Engineer: The target is a MurR/RpiR family transcriptional regulator from Bacilli, possibly just one domain of it: MSHNYLQKLLFPRRKHFNDTENLIADHLLKLGGDVVNKTLSSLSEEIGVSEATIFKFVKKIGFEGFQNFRISKFLLLQTSEKIFHTRVN

The starting binder is a nanobody, numbered sequentially rather than by an antibody scheme: EVQLVESGGGTVQPGGSLRLSCEVSGTFFSILVMGWDRQAPGKQRELVATILTGGDAAYADSVKGRFAISRDKDKNTVYLEMNNLKPEDTAVYYCDVVYLSRRTGLIAESWGQGTQVTVSS

The two are predicted to dock like this:
Amino acid sequence: MSHNYLQKLLFPRRKHFNDTENLIADHLLKLGGDVVNKTLSSLSEEIGVSEATIFKFVKKIGFEGFQNFRISKFLLLQTSEKIFHTRVN
Amino acid sequence: EVQLVESGGGTVQPGGSLRLSCEVSGTFFSILVMGWDRQAPGKQRELVATILTGGDAAYADSVKGRFAISRDKDKNTVYLEMNNLKPEDTAVYYCDVVYLSRRTGLIAESWGQGTQVTVSS
């Protein structure tokens, strides 16, 4: 799994991240597709930051909200790994 | 759906320069980030450079100071100026785009078929 869009979104921003933002980024990168099974509450506990902080981070990197981030990351990982995910528009 | 057309690859001597181009076309709400990856034979694909819509850029340590990424926001085109090229820069270079899909409303990623860069004496 060499193509991770989250790495591409984060890479040019990392030099501007504070310590808290780097903790969130590192955690999300390690989760990969498992993020689909997470809530803001569970991530808040795992990382040790508030839900509001995680929400603001997700919006900062280009998502409308946590649900959009979670769904987009899952679909991209599924497409990269399985290539058989079908979506009817 | 987006299409990416890469150009500018080739063979050069060590110390030489090349300029890669990538034009992005198709249907999308917005482009979030553009960039370049590369893959050398027998190695994993690696991130080379990225640029945000606002122009903020980042580089892999191995190319920092030698490569420059830029974009033409009027044409959705991204460039990679590669200077002081070394044999270890030999790879297929892929243009990448992360965008907000008009069809799904979700983040999507596309890349081109790649352009060969060869640095040999």
């Amino acid at each position: 799994m060499s193509h991770n869009y989250l790495q591409k979104l984060l890479f040019p921003r990392r030099k501007h991240f504070n310590d808290t933002e780097n903790l969130i980024a590192d955690h999300l990168l390690k989760l990969g597709g498992d993020v689909v099974n997470k809530t803001l509450s569970s991530l808040s506990e795992e990382i040790g930051v508030s839900e509001a902080t995680i929400f603001k981070f997700v919006k900062k990197i280009g998502f409308e909200g946590f649900q959009n981030f979670r769904i987009s990351k899952f679909l991209l990982l599924q497409t990269s790994e399985k290539i058989f995910h079908t979506r009817v528009n | 759906e987006v299409q990416l057309v890469e150009s500018g690859g080739g063979t050069v001597q060590p110390g030489g320069s090349l300029r890669l181009s990538c034009e992005v076309s198709g249907t999308f709400f917005s482009i979030l980030v553009m960039g370049w990856d590369r893959q050398a034979p027998g190695k994993q694909r690696e991130l080379v450079a990225t640029i945000l819509t606002g122009g903020d850029a980042a580089y892999a340590d191995s190319v920092k100071g030698r490569f420059a990424i830029s974009r033409d926001k009027d044409k959705n085109t991204v460039y990679l100026e590669m200077n002081n090229l070394k044999p270890e820069d030999t790879a297929v270079y892929y243009c990448d785009v992360v965008y907000l899909s008009r069809r799904t409303g979700l983040i999507a990623e596309s890349w081109g078929q790649g352009t060969q860069v060869t640095v040999s004496s």

How does it sit?

Analyst: The model cannot place it reliably on the target. All structures here are computed, so every effect on binding is a prediction, not a measurement.

Engineer: The first step changes the binder by V33I in CDR1 and V98I in CDR3. What happens?

Analyst: It is a predicted loss. Each side chain grows by a carbon, but the pose stays uncertain, so contacts offer no explanation. The starting design remains the template.

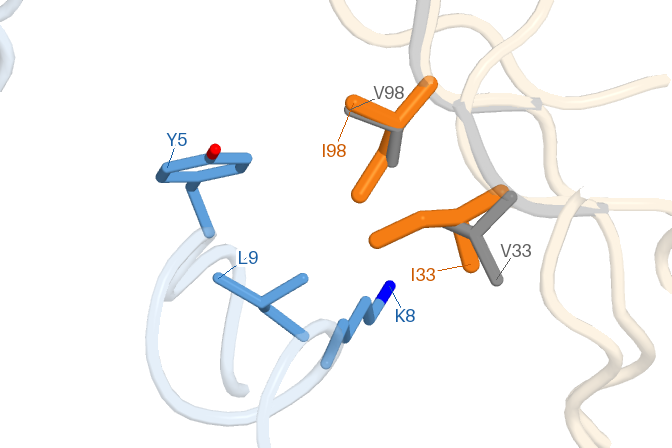
V98I and V33I near target Tyr5, Lys8 and Leu9, with old side chains gray, new ones orange and target residues blue. These views use one predicted model apiece and draw its polar contacts as dashes; only those that persist from model to model count as bonds in the text.

Engineer: What about T50E and A58V, both in CDR2?

Analyst: The modelled interaction gets weaker. Adding a negative charge and a branched hydrophobic group does not settle the pose.

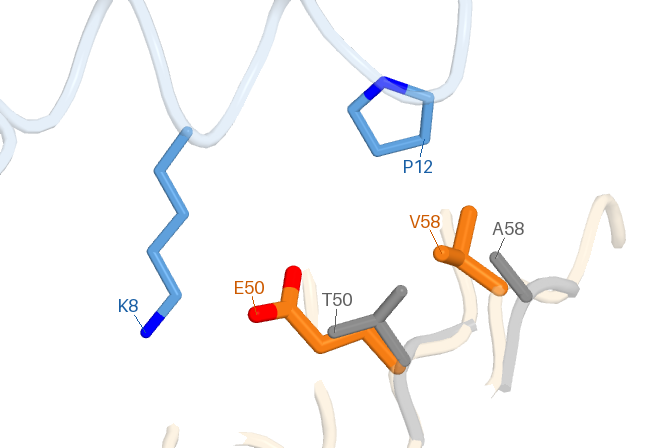
T50E and A58V with target Lys8 and Pro12.

Engineer: And A58F with R103Q in CDR3?

Analyst: That pair is predicted to destabilize the complex. CDR2 gains an aromatic ring and CDR3 loses a positive charge, with no dependable placement to show which matters.

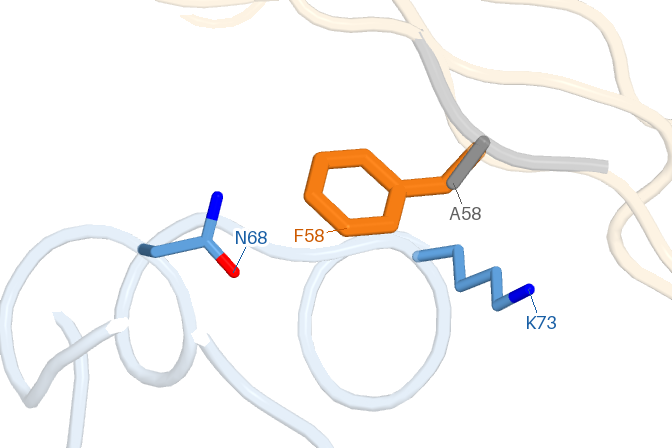
A58F with target Asn68 and Lys73.

Engineer: Suppose R103Q comes with Y59F in CDR2 instead.

Analyst: The prediction is essentially unchanged, so the template stays. Losing that charge and the tyrosine hydroxyl seems tolerated, though the pose is still unresolved.

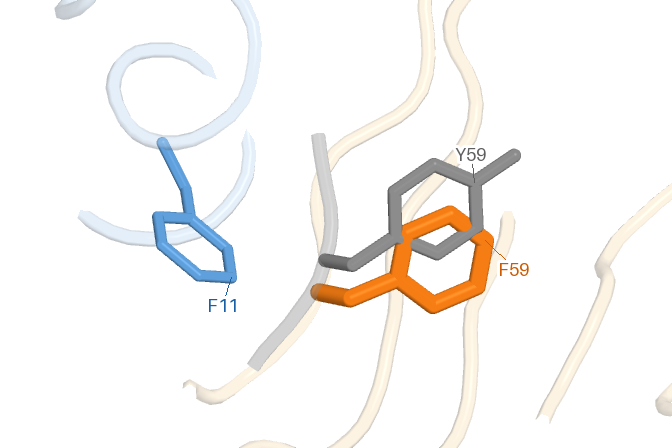
Y59F with target Phe11.

Engineer: How do A57S in CDR2 and D96L in CDR3 fare?

Analyst: The binder is less likely to bind, by the model. It gains a hydroxyl and trades an acid for a hydrocarbon, again without a clear interface to interpret.

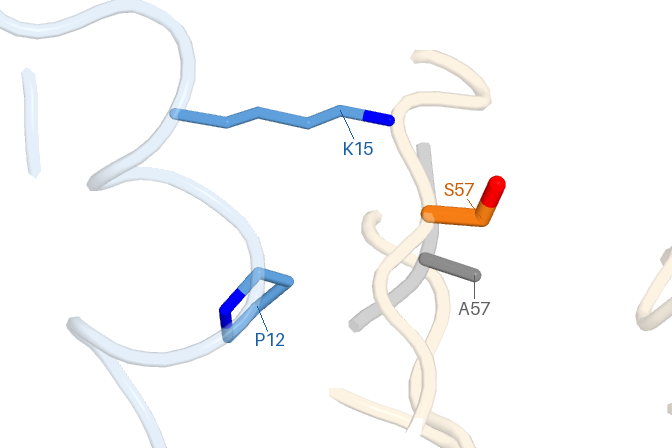
A57S with target Pro12 and Lys15.

Engineer: What of D56L in CDR2 and T104E in CDR3?

Analyst: They give a predicted loss. One loop gives up an acid and the other acquires one, and the placement remains doubtful.

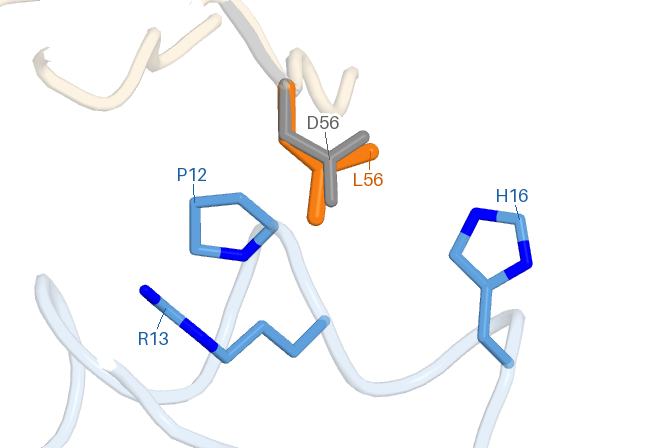
D56L with target Pro12, Arg13 and His16.

Engineer: Next come L52A in CDR2 and G105H in CDR3.

Analyst: The modelled interaction gets stronger, and this becomes the template. A well-defined pose appears, with binder Ala52 against target Pro12 and Arg13. Binder His105 rests on target Glu64 and hydrogen-bonds to it, and also makes a backbone hydrogen bond with target Asn68. The smaller alanine may let CDR2 approach while histidine supplies a polar anchor that glycine cannot, but their contributions are not separable.

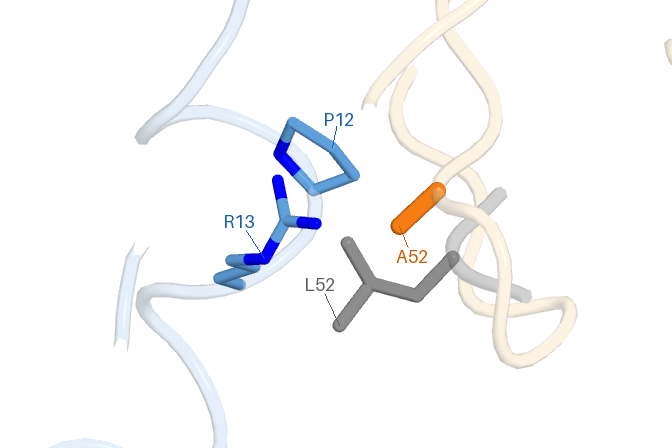
L52A with target Pro12 and Arg13.

Engineer: From there, what do A52N and D56S do?

Analyst: They bring a large predicted loss, and the pose becomes unreliable. In the template, binder Asp56 touches target Lys15 and hydrogen-bonds to target His16. Serine is shorter and uncharged, while asparagine may crowd the spot alanine occupies. Either could be responsible.

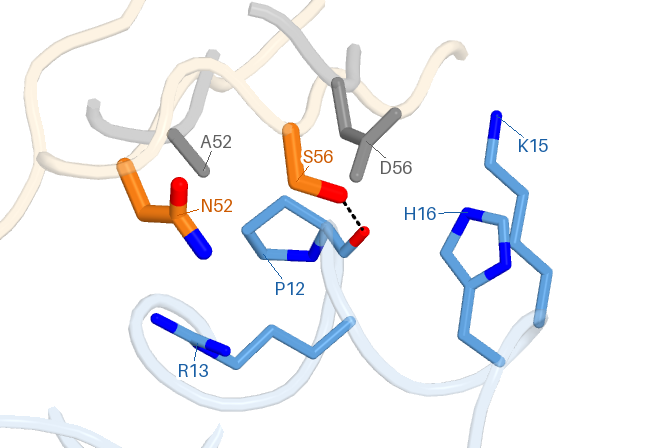
D56S and A52N with target Pro12, Arg13, Lys15 and His16.

Engineer: And A58G with A108E in CDR3?

Analyst: These are predicted to destabilize the complex, which no longer has a clear arrangement. Binder Ala58 lies against target Phe11 and Pro12, and binder Ala108 grazes target Leu76. Glycine removes a nonpolar contact and glutamate would put charge near a leucine, both plausible costs.

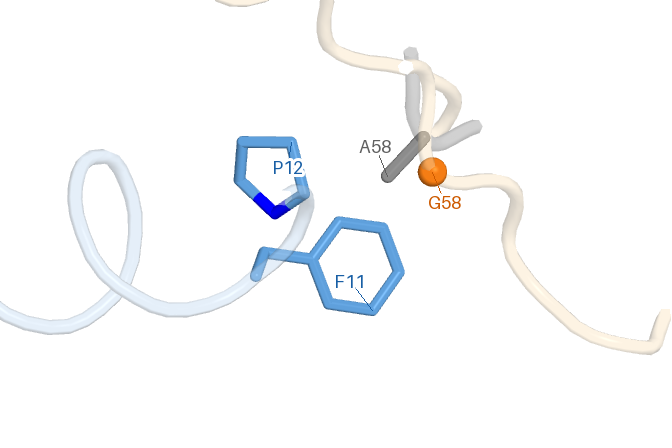
A58G with target Phe11 and Pro12.

Engineer: What if A58G is paired with A52S?

Analyst: Binding is again less likely, by the model, and the pose is uncertain. Both template alanines touch target Pro12, so making one polar and stripping the other's methyl probably erodes the same nonpolar patch.

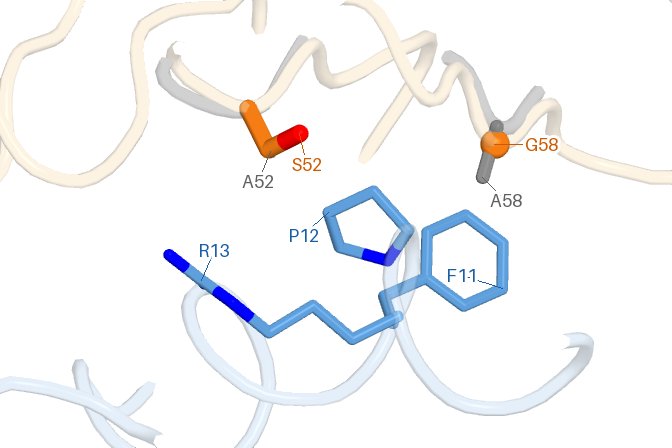
A52S and A58G with target Phe11, Pro12 and Arg13.

Engineer: How about G54E in CDR2 and I107V in CDR3?

Analyst: That is a large predicted gain, and both changes enter the template. Binder Gly54 has no consistent contact, whereas Glu54 forms a salt bridge with target Arg13. Binder Asp56 also gains one with target Lys15. Binder Val107 keeps isoleucine's contacts with target Tyr5 and Phe63 and its backbone hydrogen bond to target Ser72. Charge pairing looks the likelier cause, though valine may contribute.

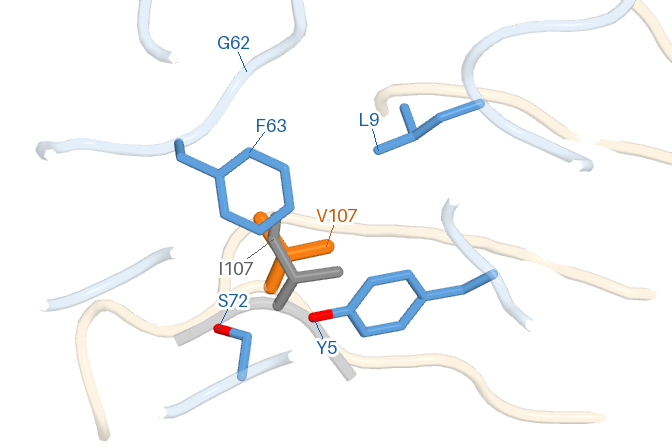
I107V with target Tyr5, Leu9, Gly62, Phe63 and Ser72.

Engineer: What follows from E54W and L106R in CDR3?

Analyst: The modelled interaction gets much weaker, with no trustworthy pose left. Tryptophan cannot replace binder Glu54's salt bridge to target Arg13. Binder Leu106 nestles against target Asn68 and Ile71, where a long, charged arginine probably fits poorly.

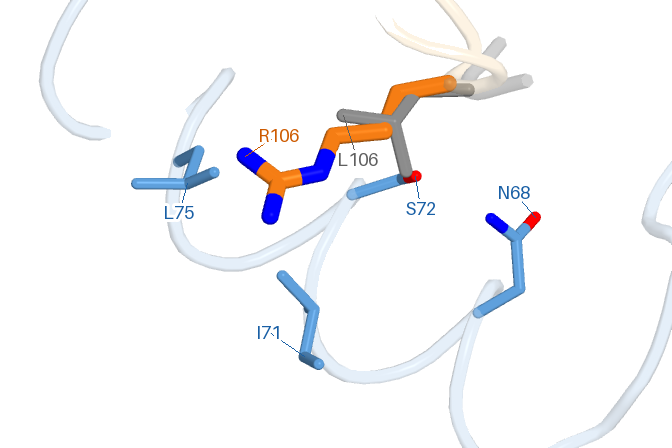
L106R with target Asn68, Ile71, Ser72 and Leu75.

Engineer: And L100I with V107I, both in CDR3?

Analyst: The result is a predicted loss. Binder Leu100 leans on target Glu64, but Ile100 only brushes target Gly62. Binder Ile107 keeps valine's contacts and adds packing against target Leu9 and Ser72, yet the salt bridge from binder Asp56 to target Lys15 disappears. The extra bulk may shift the binder slightly, so more contact locally need not help overall.

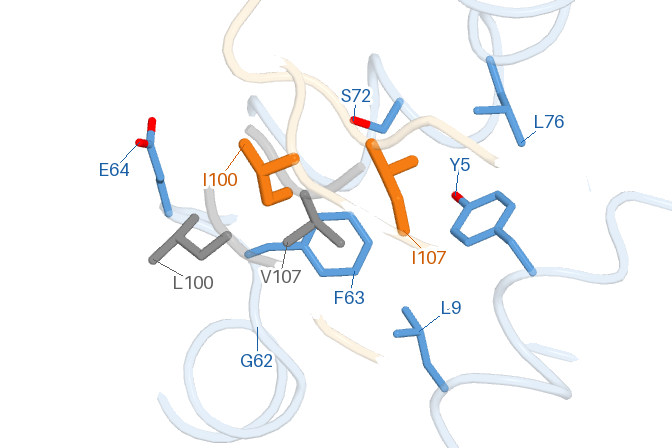
V107I and L100I with target Tyr5, Leu9, Gly62, Phe63 and Glu64.

Engineer: What do A52D and H105V do?

Analyst: They are predicted to destabilize the complex. Binder Asp52 still touches target Arg13, without a salt bridge, and leaves target Pro12. Binder Val105 retains the packing and backbone bond but cannot make histidine's hydrogen bond to target Glu64. Binder Glu54 also loses its bridge to target Arg13, and binder Val33 leaves target Lys8. A second acid near that arginine may disturb the existing pairing.

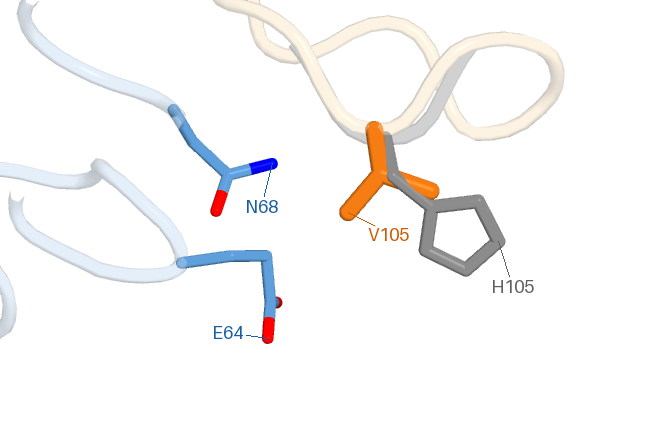
H105V with target Glu64 and Asn68.

Engineer: Then A58M with E109V in CDR3?

Analyst: This design is more likely to bind, by the model, and becomes the template. Binder Met58 meets target Phe11 and Pro12 as alanine does, perhaps covering them more fully. Binder Val109 gives up glutamate's salt bridge with target Lys8, keeps target Tyr5, and reaches target Leu76 and Thr79.

Elsewhere, binder Arg45, Asp56 and Trp111 pick up target Ile83, Pro12 and Thr79, respectively. Binder Val107 leaves target Tyr5, and binder Asp96 loses packing against target Lys8. Broader nonpolar contact may outweigh the lost bridge, especially as binder Asp37 and Asp96 both pair with that lysine in this design.

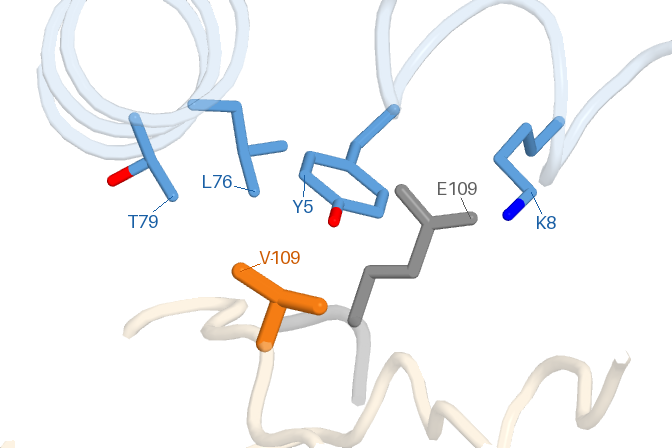
E109V with target Tyr5, Lys8, Leu76 and Thr79.

Engineer: What about L106I and A108V?

Analyst: The modelled interaction gets far weaker. Binder residue 106 moves from target Asn68 and Ile71 to Ser72 and Leu75, while binder Val108 still only skims target Leu76. Binder Trp111 gains target Tyr5, but binder Arg45 loses target Ile83 and Phe84, and binder Val109 loses target Thr79. Two more side chains that branch near the backbone may reposition CDR3 and loosen the neighboring framework.

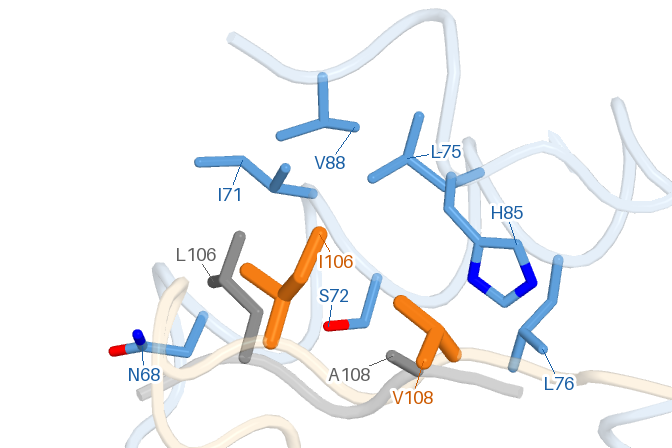
L106I and A108V with target Asn68, Ile71, Ser72, Leu75 and Leu76.

Engineer: Which design comes out best overall?

Analyst: The one carrying L52A, G54E, A58M, G105H, I107V and E109V. It has a confidently modelled interface and a large predicted gain over the start.

Its sequence is: EVQLVESGGGTVQPGGSLRLSCEVSGTFFSILVMGWDRQAPGKQRELVATIATEGDAMYADSVKGRFAISRDKDKNTVYLEMNNLKPEDTAVYYCDVVYLSRRTHLVAVSWGQGTQVTVSS

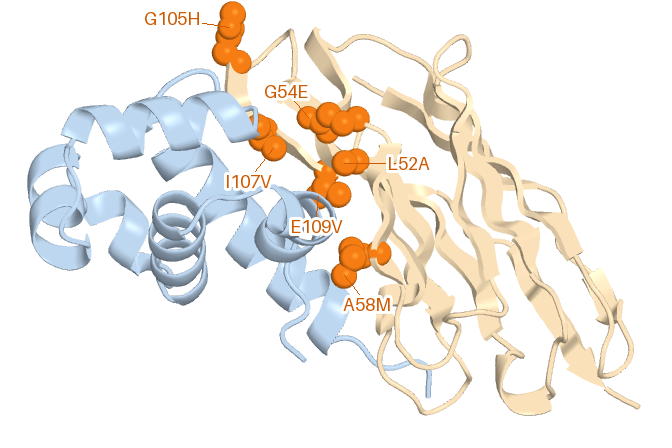
The final complex, with the target pale blue, the binder pale orange and side chains that differ from the start as orange spheres.

Engineer: So what does this target want from a binder?

Analyst: The predictions favor acids facing its basic residues: binder Glu54 at target Arg13, binder Asp56 at target Lys15 and His16, and binder Asp37 and Asp96 at target Lys8. Between them, they favor nonpolar cover for target Phe11 and Pro12, with a small Ala52 and a flexible Met58 on the binder. Binder Leu32 and Val33 cover target Leu9.

In CDR3, they favor a hydrogen-bonding His105 at target Glu64, then Leu106, Val107 and Val109 against target Ile71, Phe63 and Leu76, respectively, with backbone bonds to target Asn68 and Ser72. The framework's Arg45 and Trp111 extend the interface over target Thr79, Ile83 and Phe84.

They disfavor removing the CDR2 acids, polar residues at binder position 52, glycine at 58, and charge or extra branching near the backbone at 106 and 108. Because every change comes paired with another, these preferences for individual positions remain inferences.